The target is a DUF721 domain-containing protein from an Acidobacteriota bacterium.

Target sequence: MKSVGSVLSQFLDRIASDEEIALIFLSELWPQIVGKDLASKSRPLALRDKRLLLTVPSEIWAKELTQLREMLVHAVNKHWDLSLIEKIDFEVRT

Starting nanobody, numbered sequentially along the chain: QVQLQESGGGLVQAGGSLRLSCAASERTLSLYLVGWFRQGPGKEREFAAAISASGGNTYYADSVKGRFTISRDNDKNTVYLQMNSLKPDDTAVYYCAAVNTAIEEVHNRLLLYSYWGQGTQVTVSS

This is the structural model for those sequences.
Amino acid sequence: MKSVGSVLSQFLDRIASDEEIALIFLSELWPQIVGKDLASKSRPLALRDKRLLLTVPSEIWAKELTQLREMLVHAVNKHWDLSLIEKIDFEVRT
Amino acid sequence: QVQLQESGGGLVQAGGSLRLSCAASERTLSLYLVGWFRQGPGKEREFAAAISASGGNTYYADSVKGRFTISRDNDKNTVYLQMNSLKPDDTAVYYCAAVNTAIEEVHNRLLLYSYWGQGTQVTVSS
């Protein structure tokens, strides 16, 4: 039977190598990654080539979260201890 | 939902001290980054101080650094702002605010706070 550390490593390798799987876990864990209040105003929509697209409810929120872009990238990557994303883009959806 | 109530405001002589409290009634405030903002006469609401949910990190505006101390008491579900060496320029309505965030860099961004108190007046006479 594999150790807990070995199973976790294989799981993280899967997330790092498959952006469709990564997006599913980013979406499911978004409140834990950024906190419940920021997660109520942002939602992962797509991930391609390490670019994460977030929906936000207005241009005001897009502007505010743009100022936090580097911190959001850090929070995502720190959550997984991976270089999962490099950039974040925003799309306004009401 | 978090309902916030400030208390401890009042009239004080310059050089004096006040302690403001921000209490929540229904949910544990320990899950929240809590900030104090203030709005002086004819001015925009501005950041004063904030404390992380864990209490491990505190943040201060330059104008209050060294004079104000923010703290939290998890048992009382309350955040405090100790204000020392008060100046007439500290005269303002003081608001507490809370946000559930893993991103502490929101601490001075008024628009990103989710819950707000009604405010308490602090008046510093010369």
């Amino acid at each position: 039977m594999k150790s807990v550390g070995s199973v976790l490593s294989q799981f993280l390798d899967r997330i790092a190598s498959d952006e469709e799987i990564a997006l599913i876990f980013l979406s499911e864990l978004w409140p834990q990654i950024v906190g419940k209040d920021l997660a109520s105003k942002s939602r992962p929509l797509a991930l391609r080539d390490k670019r994460l697209l977030l929906t936000v409810p207005s241009e005001i929120w897009a502007k505010e979260l743009t100022q936090l872009r580097e911190m959001l990238v850090h929070a995502v990557n720190k959550h997984w201890d991976l270089s999962l994303i490099e950039k974040i883009d925003f799309e306004v959806r009401t | 939902q978090v309902q916030l109530q400030e208390s401890g405001g009042g009239l004080v002589q310059a050089g004096g001290s006040l302690r403001l409290s921000c209490a929540a009634s229904e949910r544990t405030l320990s899950l929240y980054l809590v900030g104090w903002f203030r709005q002086g006469p004819g001015k925009e609401r501005e950041f004063a101080a904030a404390i992380s949910a864990s209490g491990g990190n505190t943040y201060y505006a330059d104008s209050v650094k060294g004079r104000f101390t923010i703290s939290r008491d998890n048992d009382k579900n309350t955040v405090y702002l100790q204000m020392n060496s008060l100046k007439p320029d500290d005269t303002a309505v003081y608001y507490c605010a809370a946000v559930n965030t893993a991103i502490e860099e929101v601490h001075n961004r008024l628009l990103l706070y989710s819950y707000w108190g009604q405010g308490t007046q602090v008046t510093v006479s010369s």

All structures and effects on binding here are computational judgements of a predicted interface, not measurements.

Problem: Binder Ser114, in CDR3, hydrogen-bonds to target Asp37 and rests against it. State how the S114A substitution is predicted to alter the interaction.

Solution: The predicted interaction is enhanced, and this variant becomes the current lead. Ala114 still touches Asp37 but cannot form the side-chain hydrogen bond. That bond may not have repaid the cost of stripping water from the two polar groups.

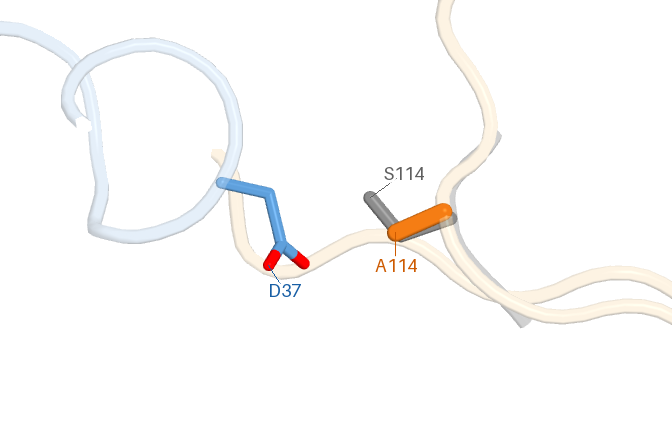
S114A beside target Asp37, with the old side chain gray, the new one orange and target residues blue. Throughout, dashed lines are the polar contacts of just the one model drawn; some don't hold up in repeat predictions, and the text doesn't count them.

Problem: In the binder's CDR3, Glu105 lies against target Met71, and Leu112 against target Trp61 and Glu64. Predict the outcome of E105Y with L112V on complex formation.

Solution: Complex formation is predicted to be strongly disfavoured, so the current lead stays. The variant cannot be placed reliably on the target. Valine may be too short to reach Trp61, or tyrosine too bulky beside Met71, but the two effects cannot be separated.

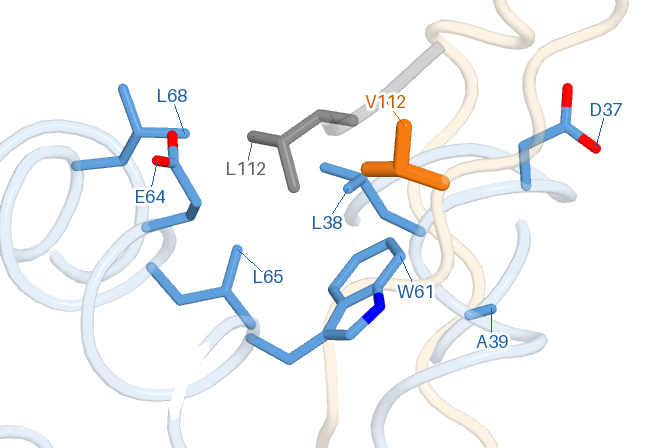
L112V, overlaid on the earlier design's pose, near target Leu38, Trp61, Glu64, Leu65 and Leu68.

Problem: CDR3 residue Val99 touches target Asp37, while Ile103 sits against target Val34, Leu38 and Leu72. V99I with I103T: keep or toss, on predicted binding?

Solution: Toss; predicted binding worsens sharply, and no dependable pose emerges. V99I adds only a methyl group, whereas I103T puts a smaller, polar side chain against a hydrophobic patch. That makes threonine the likelier cause, though it is not tested alone.

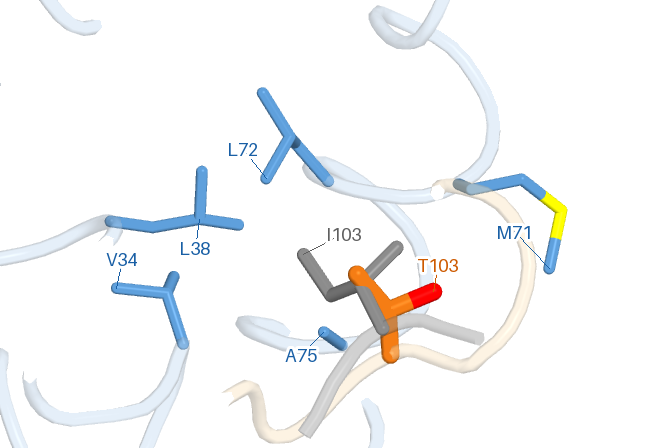
I103T among target Val34, Leu38, Met71, Leu72 and Ala75.

Problem: Binder Val99 contacts target Asp37, and binder Leu112 contacts target Trp61 and Glu64. Describe the predicted binding consequence of V99I with L112F.

Solution: Improvement. Both substitutions enter the current lead. Ile99 stays on Asp37, while Phe112 keeps the leucine's partners and also reaches target Leu38, Leu65 and Leu68. Binder Leu111 gains target Ile60 and Trp61, and binder Asn100 adds a backbone hydrogen bond with target Lys36. The ring probably fills a hydrophobic hollow between helices, although Ile99 may share the credit.

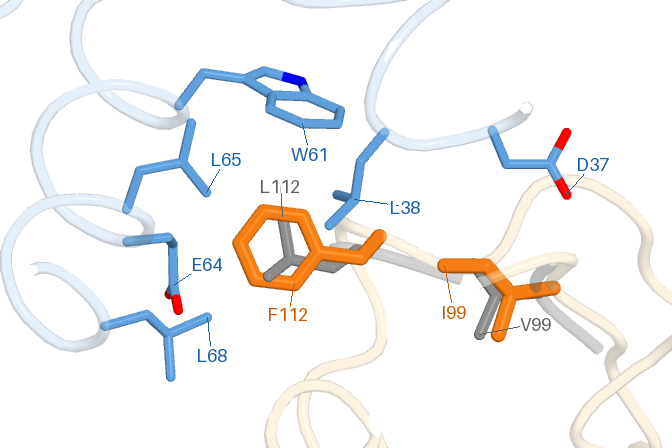
L112F and V99I with target Asp37, Leu38, Trp61, Glu64, Leu65 and Leu68.

Problem: Binder Leu33 in CDR1 and Ala53 in CDR2 make no lasting contact with the target, and Val106 in CDR3 grazes target Leu38 and Leu68. Describe the change in predicted affinity from L33M, A53S and V106S together.

Solution: Predicted affinity falls steeply, and the variant is dropped. Met33 and Ser53 remain off the target, Ser106 brushes only Leu68, and binder Thr101 gains a hydrogen bond to the backbone of target Val34. A hydroxyl beside leucines is a plausible liability, but this variant alone cannot assign the blame.

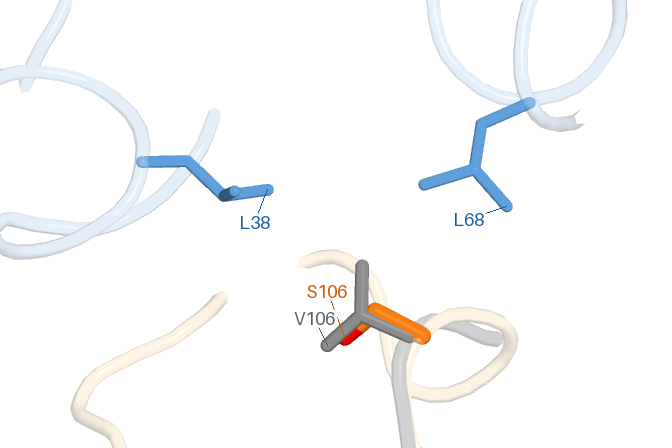
V106S beside target Leu38 and Leu68.

Problem: Binder Asn57, in CDR2, has no persistent target contact, and Val106 lightly touches target Leu38 and Leu68. How should a variant with N57S and V106S rank against the current lead in predicted binding?

Solution: Far below it, so neither substitution is kept. Its position on the target is uncertain. V106S is common to this variant and the previous one, which casts suspicion on the serine at 106.

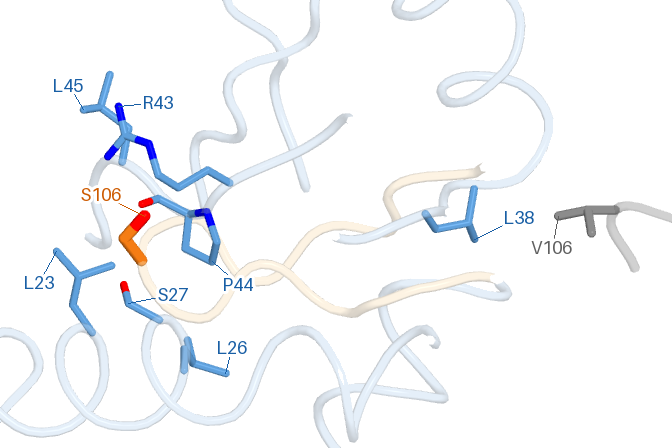
V106S, overlaid on the earlier design's pose, with target Leu23, Leu26, Ser27, Leu38, Arg43, Pro44 and Leu45.

Problem: Binder Val106 skims target Leu38 and Leu68. State how V106S alone is predicted to alter the interaction.

Solution: The predicted interaction is greatly diminished, again without a reliable pose, and valine stays. This substitution is enough by itself to produce a loss as large as the previous two. Valine may shield the edge of the hydrophobic patch or help shape CDR3, roles that a small polar residue fills poorly.

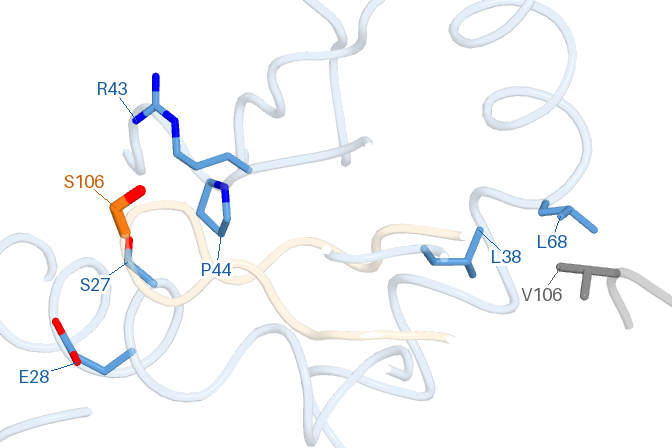
V106S, overlaid on the earlier design's pose, with target Ser27, Glu28, Leu38, Arg43, Pro44 and Leu68.

Problem: His107, in the binder's CDR3, makes no consistent contact with the target. Predict the outcome of H107W on complex formation.

Solution: Complex formation is predicted to be strongly disfavoured, and the current lead is unchanged. Trp107 does not engage the target either, so contacts do not explain the loss. The larger ring might disturb the loop's shape.

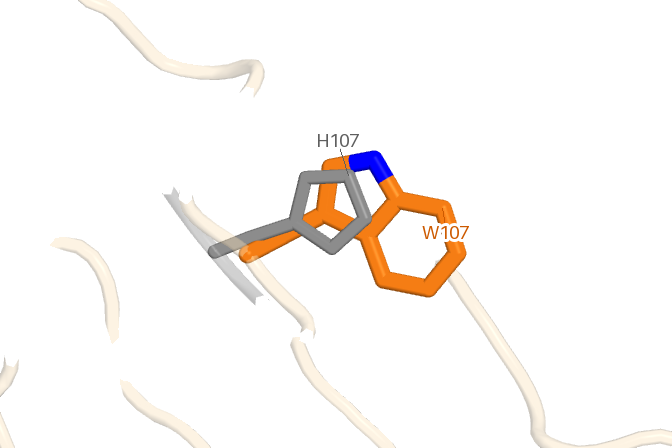
H107W, with no target residue close enough to draw.

Problem: Binder Ala102 rests on target Val34 and shares a backbone hydrogen bond with it, while His107 and Leu110, also in CDR3, stay clear of the target. A102N, H107W and L110P together: keep or toss, on predicted binding?

Solution: Keep; predicted binding improves, and all three join the current lead. Asn102 retains the Val34 contacts and adds a hydrogen bond to the backbone of target Gln32. Binder Thr101 bonds to the Val34 backbone, and Ile99 reaches target Leu38. Trp107 and Pro110 make no steady contact.

Asparagine's amide suits exposed backbone near a helix end, and proline may stiffen the loop. Since H107W alone was harmful, its companions apparently offset or accommodate it, but neither can be credited individually.

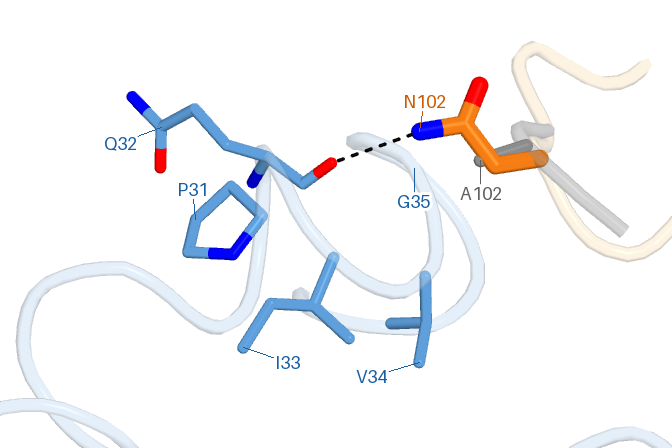
A102N beside target Pro31, Gln32, Ile33, Val34 and Gly35.

Problem: Binder Leu111 touches target Ile60, Trp61 and Glu64. Phe112 nestles among target Leu38, Trp61, Glu64, Leu65 and Leu68, and Ala114 meets target Asp37. Describe the predicted binding consequence of L111Y, F112L and A114L together.

Solution: Negligible. The current lead is retained. Tyr111 loses Trp61 and Leu112 loses Leu38 and Leu68, but Leu114 adds target Lys41 and Trp61. Binder Tyr115 gains a hydrogen bond to Asp37, while binder Asn100 loses its backbone-to-backbone bond with target Lys36, and binder Arg109 its bond to target Gln67. Gains around Asp37 seem to balance the losses.

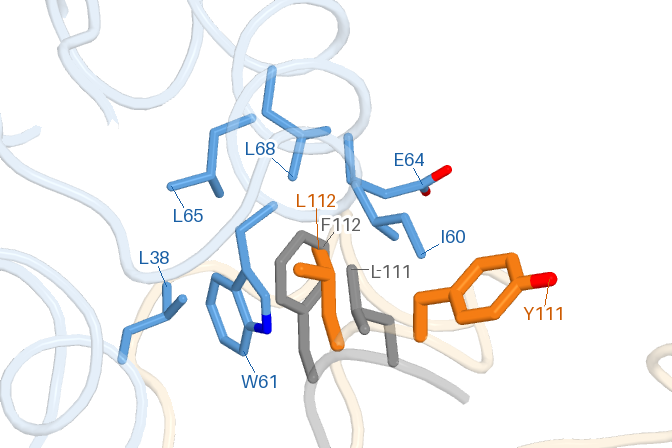
F112L and L111Y with target Leu38, Ile60, Trp61, Glu64, Leu65 and Leu68.

Problem: In the current lead, which now carries Asn102, Trp107 and Pro110, Val106 still grazes target Leu38 and Leu68. Describe the change in predicted affinity from V106S.

Solution: Predicted affinity falls steeply, so valine stays. Ser106 brushes the same leucines, and the contacts alone do not account for the drop. The result fits a need for nonpolar bulk here, whether to cover the leucines or to support the loop.

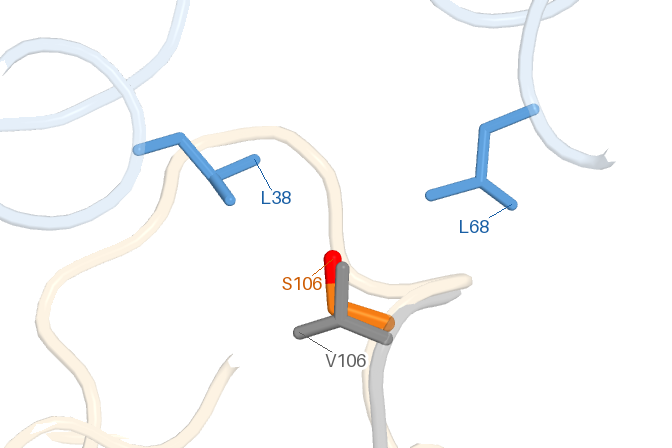
V106S next to target Leu38 and Leu68.

Problem: Binder Asn57, in CDR2, makes no sustained contact with the target. How should the N57S variant rank against the current lead in predicted binding?

Solution: About level, and it is not adopted. Ser57 is likewise off the interface, which supports V106S as the cause of the loss when the two were paired.

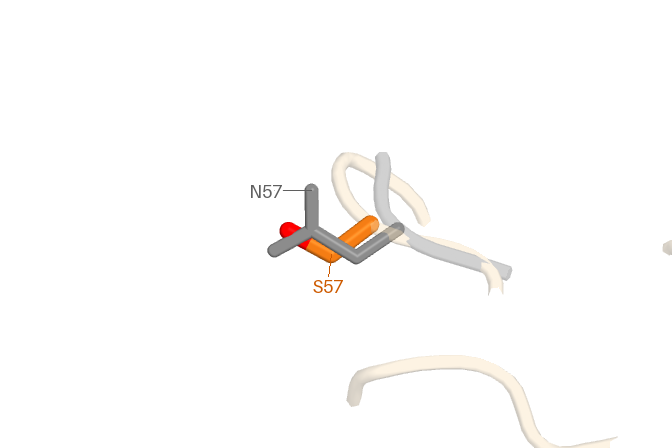
N57S, with no target residue within drawing range.

Problem: Binder Tyr32, in CDR1, grazes target Asp37. Binder Asn100 lies against target Lys36 and hydrogen-bonds with it and Asp37. Binder Arg109 forms a salt bridge with target Glu64, bonds to Gln67 and touches Leu68. State how Y32R, N100D and R109V together are predicted to alter the interaction.

Solution: The predicted interaction is diminished, and the variant is set aside. Arg32 still only grazes Asp37. Asp100 keeps the bonds made by its main chain but loses the side-chain bond to the Lys36 backbone, probably because a carboxylate cannot donate hydrogen. It also brings negative charge near Asp37. Val109 merely touches Glu64, without the salt bridge or the Gln67 bond. Either loss could explain the decline.

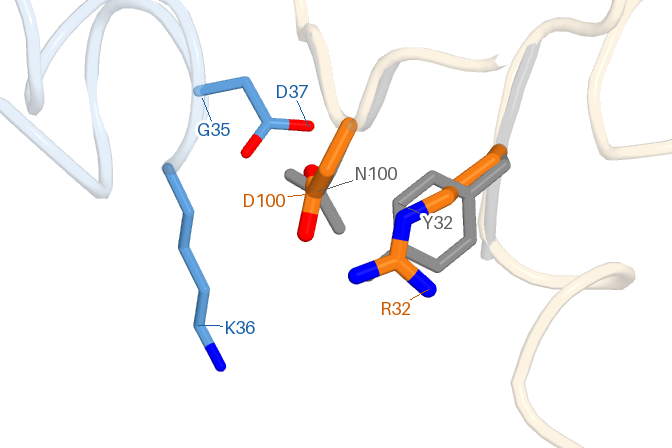
N100D and Y32R near target Gly35, Lys36 and Asp37.

Problem: Binder Asn102 bonds to the backbone of target Gln32 and Val34 and rests on Val34. Phe112 occupies the hollow by target Leu38, Trp61, Glu64, Leu65 and Leu68, and Ala114 touches target Asp37. Predict the outcome of N102G, F112Y and A114S together on complex formation.

Solution: Complex formation is predicted to be strongly disfavoured, and none is kept. Gly102 retains only the backbone bond with Val34, and binder Thr101 and Ile103 both lose hold of that residue. Ile99 loses Leu38, though Ile103 gains target Met71 and Val106 settles on Leu68. Tyr112 hydrogen-bonds to Glu64 but loses Leu65, and Ser114 bonds to Asp37. The new bonds apparently cannot offset a more flexible loop and a hydroxyl in a largely nonpolar hollow, though the individual effects are unresolved.

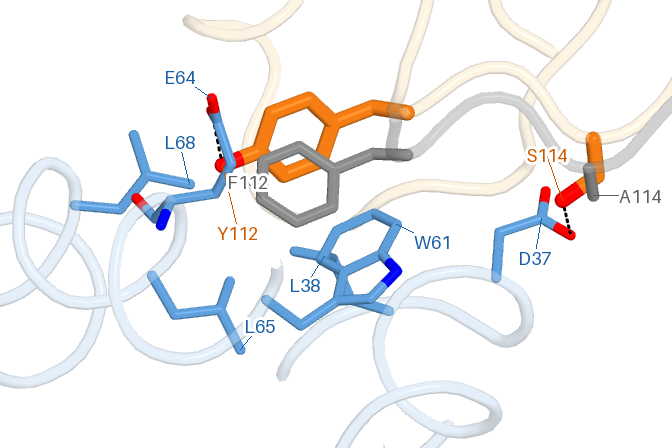
F112Y and A114S with target Asp37, Leu38, Trp61, Glu64, Leu65 and Leu68.

Problem: Binder Ala53, in CDR2, has no regular contact with the target. A53S: keep or toss, on predicted binding?

Solution: Either; predicted binding is essentially unaffected, and the current lead keeps alanine. Ser53 also stays off the target, so its hydroxyl probably has little bearing on the interface.

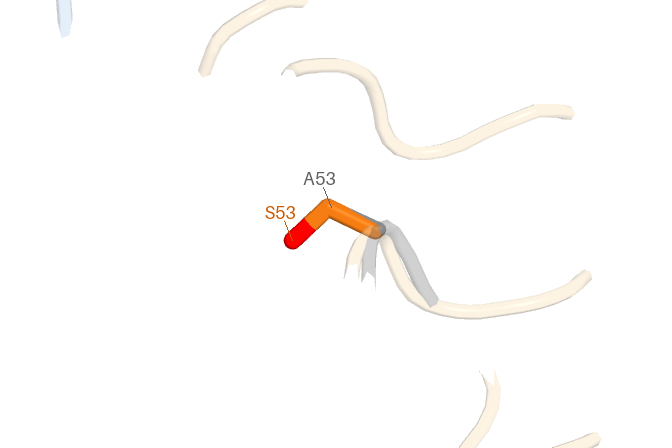
A53S, with no target residue near enough to show.

Problem: Binder Leu33, in CDR1, does not steadily touch the target. Describe the predicted binding consequence of L33M.

Solution: Negligible. Leucine stays. Met33 makes no lasting contact, and binder Ile99 loses its touch on target Leu38 at no evident cost. With A53S also neutral, V106S is the likely cause of the loss when all three were combined.

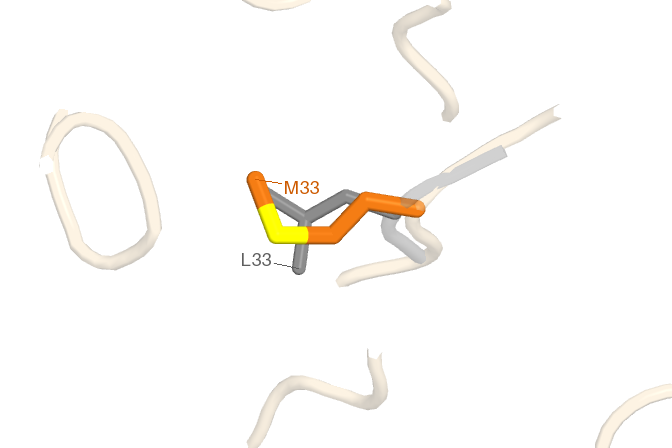
L33M, with no target residue close enough to appear.

The best design overall carries V99I, A102N, H107W, L110P, L112F and S114A. It is predicted to bind far better than the starting nanobody, with a confidently modelled interface.

Final sequence: QVQLQESGGGLVQAGGSLRLSCAASERTLSLYLVGWFRQGPGKEREFAAAISASGGNTYYADSVKGRFTISRDNDKNTVYLQMNSLKPDDTAVYYCAAINTNIEEVWNRPLFYAYWGQGTQVTVSS

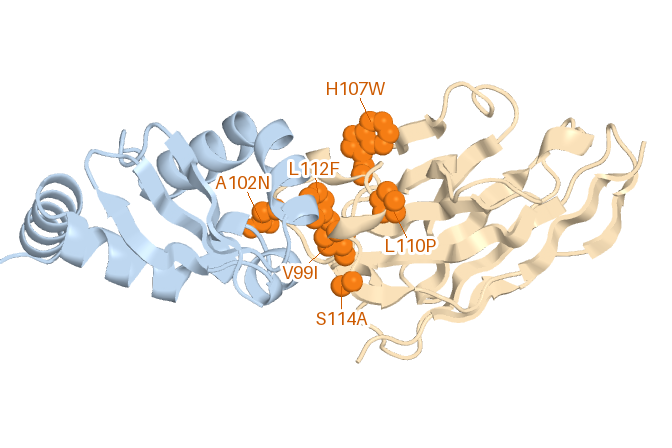
The whole final complex, with the target pale blue, the binder pale orange and side chains that differ from the start as orange spheres.

For this target, the predictions favor a CDR3 that covers a hydrophobic patch between helices and makes polar contacts around its rim. The nonpolar core is binder Ile103 on target Val34, Leu38 and Leu72, and binder Phe112 among target Leu38, Trp61, Leu65 and Leu68, flanked by binder Leu111 and Val106. Leucine at 112 is tolerated alongside L111Y and A114L. At the rim, the predictions favor asparagine at binder positions 100 and 102 to bond with the target backbone at Lys36 and Gln32, arginine at 109 for target Glu64 and Gln67, and alanine over serine at 114 beside target Asp37.

The clearest things to avoid are serine at binder position 106 and H107W without its companion substitutions. Thr103, Val112, Tyr112, Tyr105, Gly102, Asp100, Val109 and Arg32 are also suspect, but only as parts of combined variants. The conservative substitutions tried at binder positions 33, 53 and 57, away from the interface, make little predicted difference.